# Side-chain replacements in a minibinder against pseudouridine 5'-phosphatase

Target, an arthropod pseudouridine 5'-phosphatase: MQYKKVSHVLFDLDGLLLDSETLYTEAFTTVCAKYNKTFTWELKASLLGFQGHECAEKIVKTLDLPITKEEFMKECFKIYEVLFPKVQLMPGARKLVEHLHKKGVPIALATSSSKDSVDMKMQNHKYLLNLFHHLTMGSSDPEVTKGKPDPAIFLVCASRFPDKPKPENCLVFEDAVNGVKAACAANMQVVVVPDPRIDSTLLQDATVVLKSLEDFEPQLFGLPAYD

Starting minibinder, 90 residues: MTILEELQELERKQPGALAMLFFASDMAFEDAASGKDDGARFLRSVIADADLSPRLRELFGAIAGDDEERQDEAMAELKRARARLRELRQ

Co-folded model of the target and the binder:
């Protein structure tokens, strides 16, 4: 055991358990193609660190699209509704969640997404959702008053286990800088599985940085080892 | 009419508008924590496209930051109404 022992695990959803990046790329590609423009890999790479609306502005300007960034986002949303049912799990996500559940480790989901969004994205992965003790969905939860990097979502999520674990006994899985900041502000250990293009200095407060959930070793945190 | 009933009426009159408003409201919520206003601007654009009652216009406008004092309360009201809509759809 190389890290502080934990007893409870909190998972982010988008970018950690779900391959949401592929969904966004497909939507951007589709909308750009409607206007006879190609969403190139070079443009995609230049969007690292931008949020959805910032991406829309850069795409519209760079490709000289004949629509506003708001119109671009509206068109993307319509495509997201078609694509959400098709989103895939990240490598190692199913194995890890199933393992922890089988071994009796309390697990919960802590996501910024709304319940409607989670239901749509996970409609073909409901078996996985059933393994969590509870789901905390920030956009649908009145007790989550602020989004990441505020620690509220992780503190609220942890408080909903019957045994009320102390934050230092919780392990967070995240993919994003704001999620790492939120976990640290909650006084929780955090495993980050980031986009490889993210500057590693932005992630230095994470307990461990992994390239994939497939590389996670539960026993280093006092969790049951894989069989 | 209640907020819930007005949302249901909007869904009937303008299919898809409600889903877009919820998407934009979620974005504005997330951006507010980061100190950015792009989600709020997007929400205002979606508000302009929707045939909203005065009460709904006030609600979504407050979420977009038109009334900073009311913004958190408006978001909480929307969250409760959305929860009720989900119950009715099952």
């Amino acid at each position: 055991m190389q890290y502080k022992k934990v007893s409870h695990v909190l998972f982010d959803l988008d970018g950690l358990l779900l391959d949401s990046e592929t969904l966004y790329t497909e939507a951007f590609t589709t909308v750009c193609a409607k206007y006879n423009k190609t969403f190139t890999w070079e443009l995609k790479a230049s969007l690292l660190g931008f949020q959805g609306h910032e991406c829309a502005e850069k795409i519209v300007k760079t490709l000289d699209l004949p629509i506003t960034k708001e119109e671009f986002m509206k068109e993307c949303f319509k495509i997201y509704e078609v694509l959400f049912p098709k989103v895939q799990l990240m490598p190692g996500a199913r194995k890890l969640v199933e393992h922890l559940h089988k071994k009796g480790v309390p697990i919960a989901l802590a996501t910024s997404s709304s319940k409607d969004s989670v239901d749509m994205k996970m409609q073909n992965h409901k078996y996985l959702l059933n393994l969590f003790h509870h789901l905390t969905m920030g956009s649908s939860d009145p007790e989550v008053t602020k989004g990441k990097p505020d620690p509220a979502i992780f503190l609220v999520c942890a408080s909903r286990f019957p045994d009320k674990p102390k934050p230092e006994n919780c392990l967070v899985f995240e993919d994003a800088v704001n999620g790492v900041k939120a976990a640290c502000a909650a006084n929780m250990q955090v495993v980050v599985v980031p986009d490889p293009r993210i500057d590693s200095t932005l992630l230095q407060d994470a307990t461990v940085v992994l390239k994939s959930l497939e590389d996670f070793e539960p026993q280093l945190f006092g969790l049951p080892a894989y069989d | 009419m209640t907020i819930l009933e007005e949302l249901q009426e909007l869904e009937r009159k303008q299919p898809g508008a409600l889903a877009m408003l919820f998407f934009a409201s979620d974005m504005a919520f997330e951006d507010a924590a980061s100190g950015k206003d792009d989600g709020a601007r997007f929400l205002r654009s979606v508000i302009a496209d929707a045939d909203l009652s005065p009460r709904l216009r006030e609600l979504f406008g407050a979420i977009a930051g038109d009334d900073e004092e009311r913004q958190d309360e408006a978001m909480a009201e929307l969250k409760r109404a959305r929860a009720r809509l989900r119950e009715l759809r099952q």

The site had a helical side and a loop-rich side. On the first, target M73, F77 and Y80 offered a nonpolar surface beside the charged E70 and K74, and binder helices 2 and 3 lay against it. On the second, the target stretch from G138 to G147 met binder helices 2 and 5, with helix 5 also reaching target K115 and D116.

All structures and effects on binding described here came from computation, not experiment. Each design was made from and compared with the reference, meaning the best design up to that point.

## Helices 2 and 3, and the surface around target K74

The first design, S45→E in binder helix 3, was predicted to weaken binding greatly. The serine had rested against target E70 and hydrogen-bonded to target K74. Glutamate could in principle pair with that lysine, but it would also bring a negative charge up to E70. The variant could not be placed reliably on the target, so crowding and repulsion were only inferences.

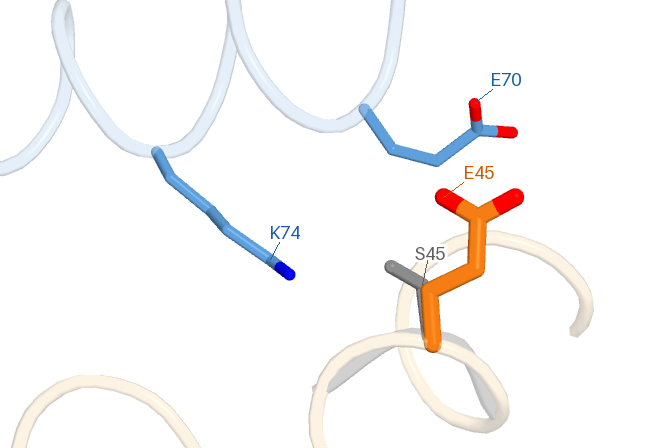
Binder S45→E overlaid on the reference pose, with the old side chain gray, the new one orange, and target E70 and K74 blue. These views use one predicted model apiece and draw its polar contacts as dashes; only those that persist from model to model count as bonds in the text.

F42→W, in the same helix, underperformed badly in silico. The phenylalanine had packed against target E70, M73 and K74, whose side chains all offer some hydrocarbon surface. Tryptophan kept the aromatic character but may have been too bulky for that space. No dependable model of the complex emerged.

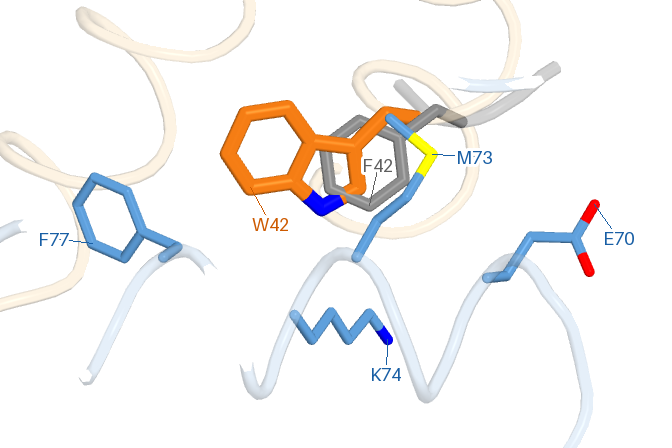
Binder F42→W beside target E70, M73, K74 and F77.

With D49→W, further along helix 3, predicted affinity decreased sharply. The aspartate had formed a salt bridge with target K74, which a neutral indole cannot do. Losing the charge pair was a plausible cause, although the new binding geometry was uncertain.

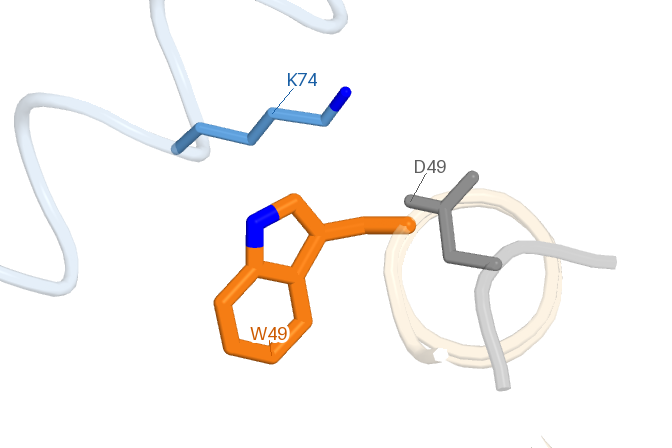
Binder D49→W beside target K74.

F22→P, in binder helix 2, was expected to hurt. The phenylalanine had only grazed target D116, so its contacts explained little, and the variant had no trustworthy placement. Proline lacks the backbone NH that a helix needs for hydrogen bonding, and it may have distorted a helix bearing much of the interface.

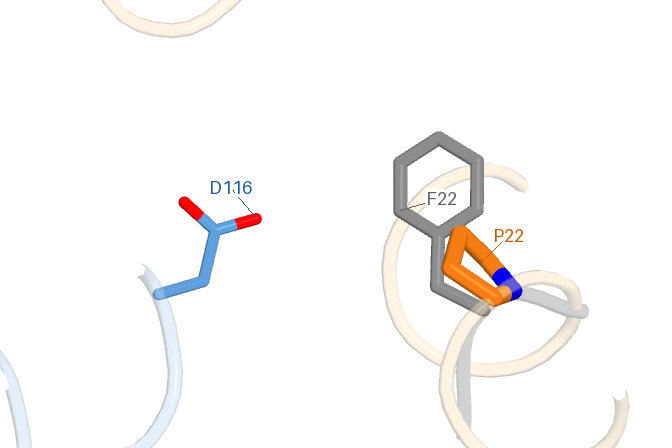
Binder F22→P overlaid on the reference pose near target D116.

F42→T was far inferior by the score. A short, polar, β-branched threonine probably could not cover target E70, M73 and K74 as the ring had, though its own contacts remained unresolved. Together with the tryptophan result, this suggested a space suited to the size and shape of phenylalanine.

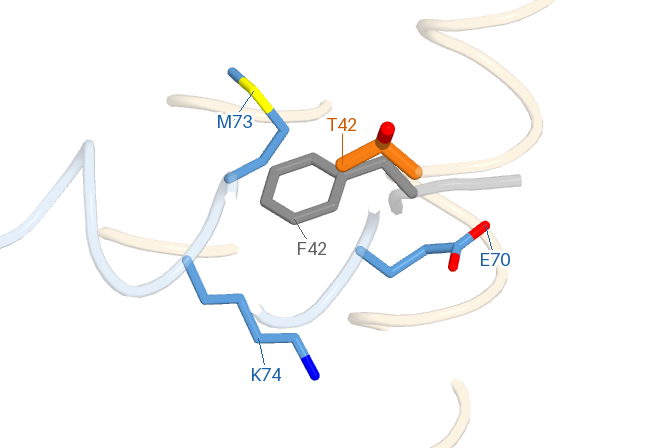
Binder F42→T with target E70, M73 and K74.

D49→Y was predicted to weaken binding severely. Tyrosine can form hydrogen bonds, but it lacks the charge that had paired aspartate with target K74. As with tryptophan here, the modelling settled on no convincing complex.

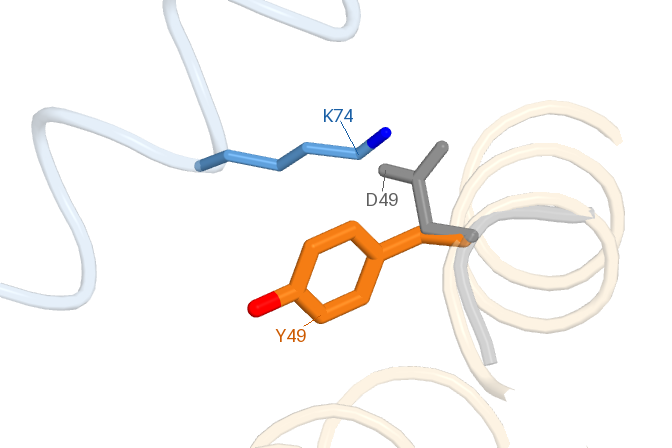
Binder D49→Y superimposed on the reference pose beside target K74.

A design combining A19→V in helix 2 with D49→E underperformed by a wide margin. The alanine had touched target F77, and the new contacts could not be established. Valine is less comfortable in a helix, while glutamate kept the charge but might have carried it too far for target K74. Either replacement, or both, could have been responsible.

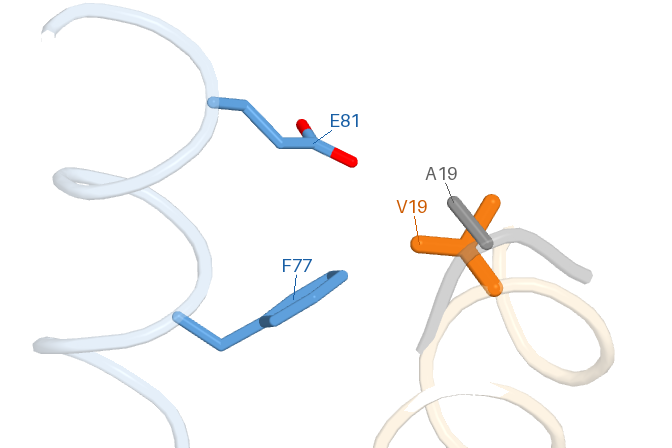
Binder A19→V near target F77 and E81.

D49→F was expected to hurt a great deal. It removed the acid facing target K74 and left the binder's position in doubt. Every aromatic residue tried at this position had fared much worse than aspartate, consistent with a need for negative charge, small size or both.

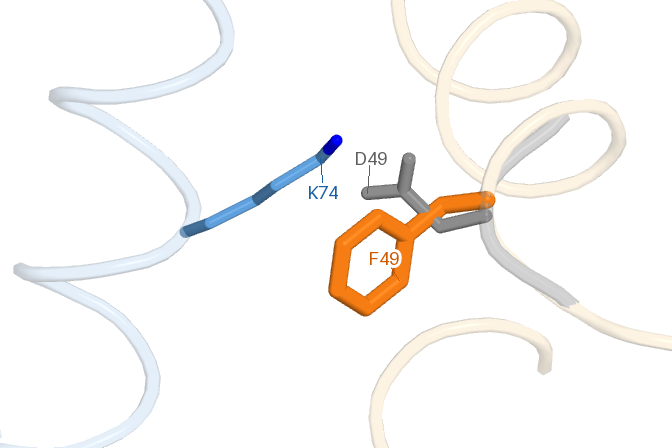
Binder D49→F overlaid on the reference pose with target K74.

S45→D decreased predicted affinity, though less drastically than glutamate had. Again there was no reliable geometry to inspect. Both acids replaced a small neutral hydroxyl next to target E70 and K74, so repulsion from E70 may have outweighed attraction to K74. The starting design remained the reference.

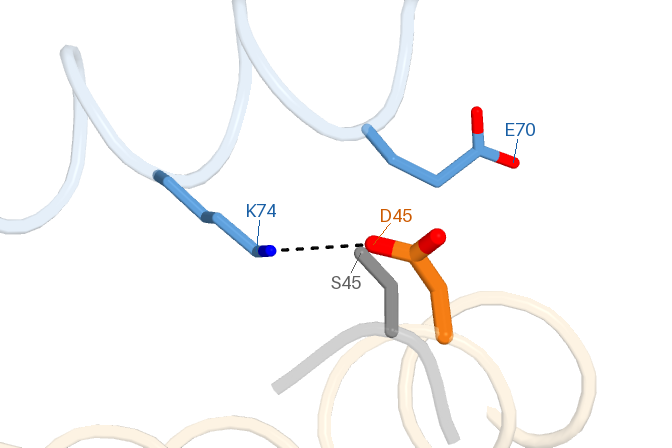
Binder S45→D beside target E70 and K74.

## The target loop around T145

F29→W, in binder helix 2, was predicted to strengthen binding. Phenylalanine had lain against target T145, K146 and G147. Tryptophan kept those contacts, extended to target G138 and V144, and hydrogen-bonded to the backbone of T145. A glycine-containing stretch leaves its backbone accessible, which probably suited a broad, flat ring with an NH donor. This design became the reference.

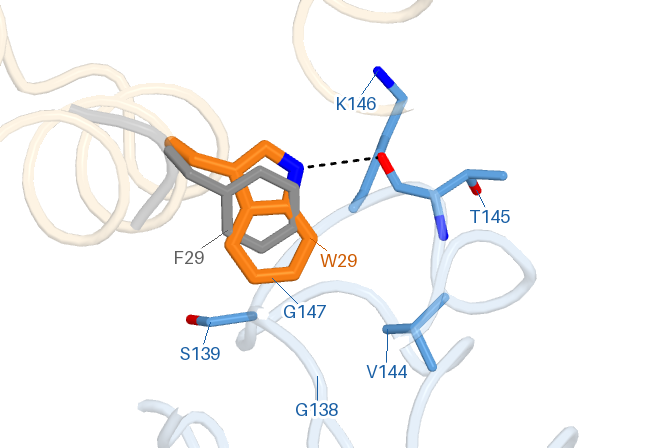
Binder F29→W among target G138, S139, V144, T145, K146 and G147.

## Polar contacts on helices 3 and 5

V46→E, in helix 3, was inferior by the score to the W29 reference. Valine had made only marginal contact with target K74, whereas glutamate formed a salt bridge with it. However, binder S45 lost its side-chain hydrogen bond to that lysine. Binder D38 also lost its packing against target H53, and binder D31 took over from D38 as the acid uncomfortably near target E54. The new salt bridge apparently did not repay these disturbances.

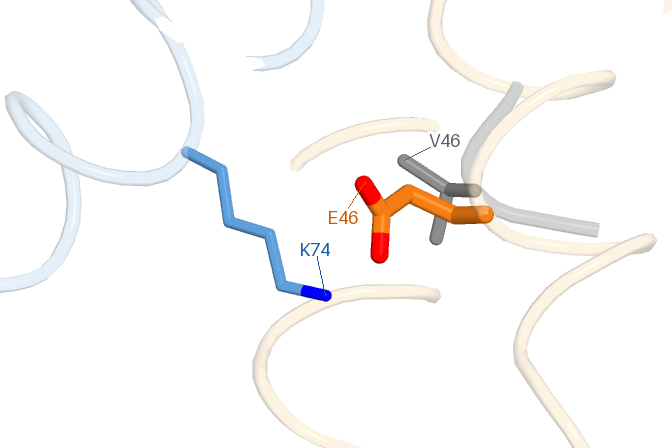
Binder V46→E beside target K74.

S45→L together with K79→S in helix 5 was predicted to weaken binding greatly. In the reference, binder S45 had hydrogen-bonded to target K74. Binder K79 had donated hydrogen bonds to the backbone of target G138, D141 and V144 while lying along S139 through P142. Leucine has no hydroxyl, and serine has neither the reach nor the charge of lysine. Both sides of the site may have suffered, but the pairing left the blame unassigned, and no credible bound arrangement was found.

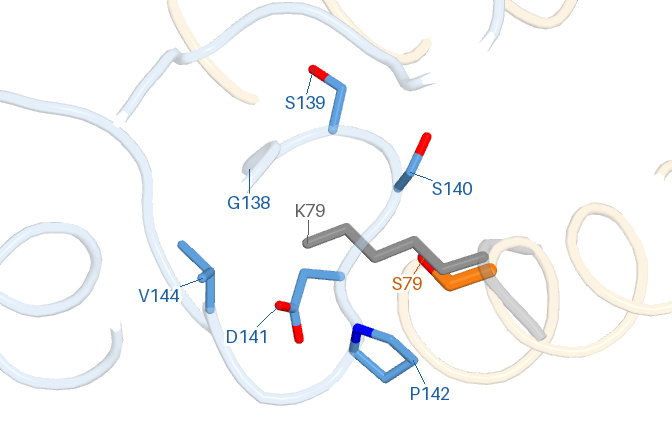
Binder K79→S overlaid on the reference pose with target G138, S139, S140, D141, P142 and V144.

## Helices 2 and 5 across the site

The helix 2 pair F23→L and D26→A underperformed heavily in silico. Binder F23 had nestled against target F77 and Y80, and binder D26 against target S139. Both replacements trimmed the side chain, so lost aromatic packing or lost polar contact could have mattered. Neither was tested alone, and the variant's contacts were undetermined.

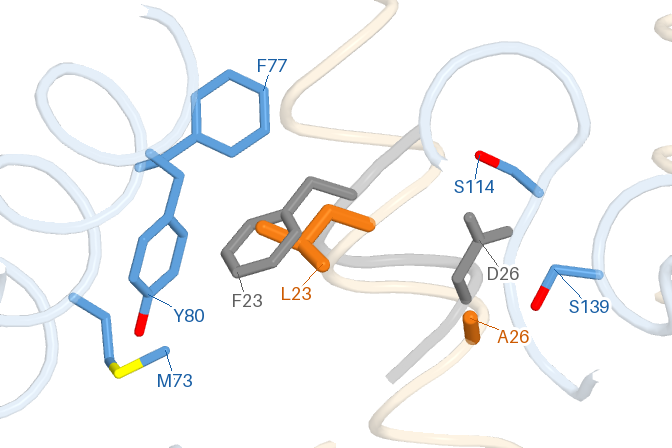
Binder F23→L and D26→A with target M73, F77, Y80, S114 and S139.

With E30→Q, also in helix 2, predicted affinity increased sharply. Glutamate had simply rested against target S112. Glutamine kept that contact and added hydrogen bonds to the S112 backbone and to target S139, while elsewhere binder R82 gained a salt bridge with target D116. An amide is about the size of a carboxylate, but it can donate hydrogen bonds and costs less to remove from water, which probably suited this serine-lined spot. Q30 joined W29 in the reference.

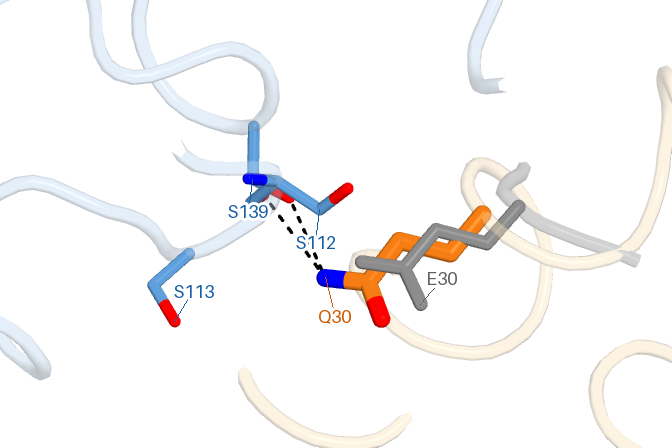
Binder E30→Q among target S112, S113 and S139.

A19→K in helix 2, combined with A76→L in helix 5, outperformed that reference in silico. Lysine preserved alanine's contact with target F77 and reached target E81 to form a salt bridge. Leucine packed against target P142, which alanine had scarcely reached. Binder E68 also gained a salt bridge with target K146, while binder W29 lost its hydrogen bond to target T145 and binder K79 lost contact with P142. The gains apparently outweighed the losses, though neither replacement could be credited separately. Both were kept.

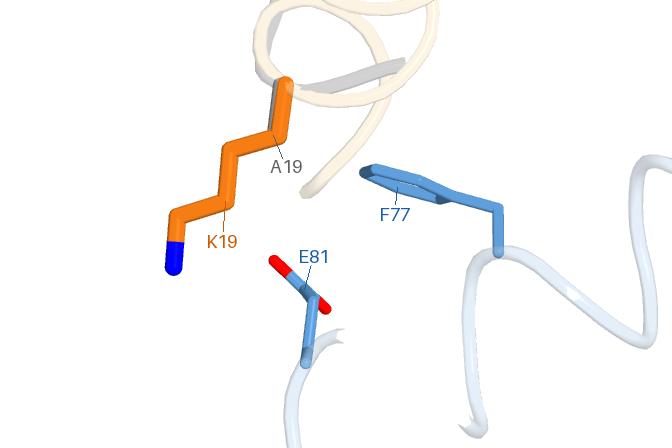
Binder A19→K beside target F77 and E81.

## The interface as a whole

The best design carried A19→K, F29→W, E30→Q and A76→L. It was far superior to the start by the score, and its interface was modelled with confidence.

Final sequence: MTILEELQELERKQPGALKMLFFASDMAWQDAASGKDDGARFLRSVIADADLSPRLRELFGAIAGDDEERQDEAMLELKRARARLRELRQ

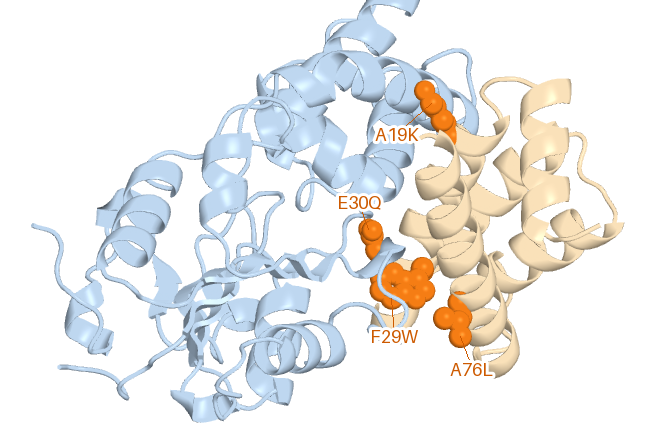
The final complex, with the target pale blue, the binder pale orange, and side chains that differ from the start as orange spheres.

On the loop-rich side, the predictions favored a broad aromatic ring at binder position 29 and, most clearly, a neutral amide at position 30 between target S112 and S139. The best model also had binder K79 bonded to the target backbone, binder L76 against target P142, binder R82 and R86 paired with target D116, and binder E68 and D72 paired with target K146, although their individual contributions were not isolated.

On the helical side, the predictions favored keeping the binder residues around target K74: phenylalanine at 42, a small neutral serine at 45 and aspartate at 49. Binder F23 against target F77 and Y80, and binder K19 reaching target E81, had support only from paired replacements. The changes to avoid, by these predictions, were acids at binder positions 45 and 46, aromatics at 49, tryptophan or threonine at 42, and proline at 22 within helix 2.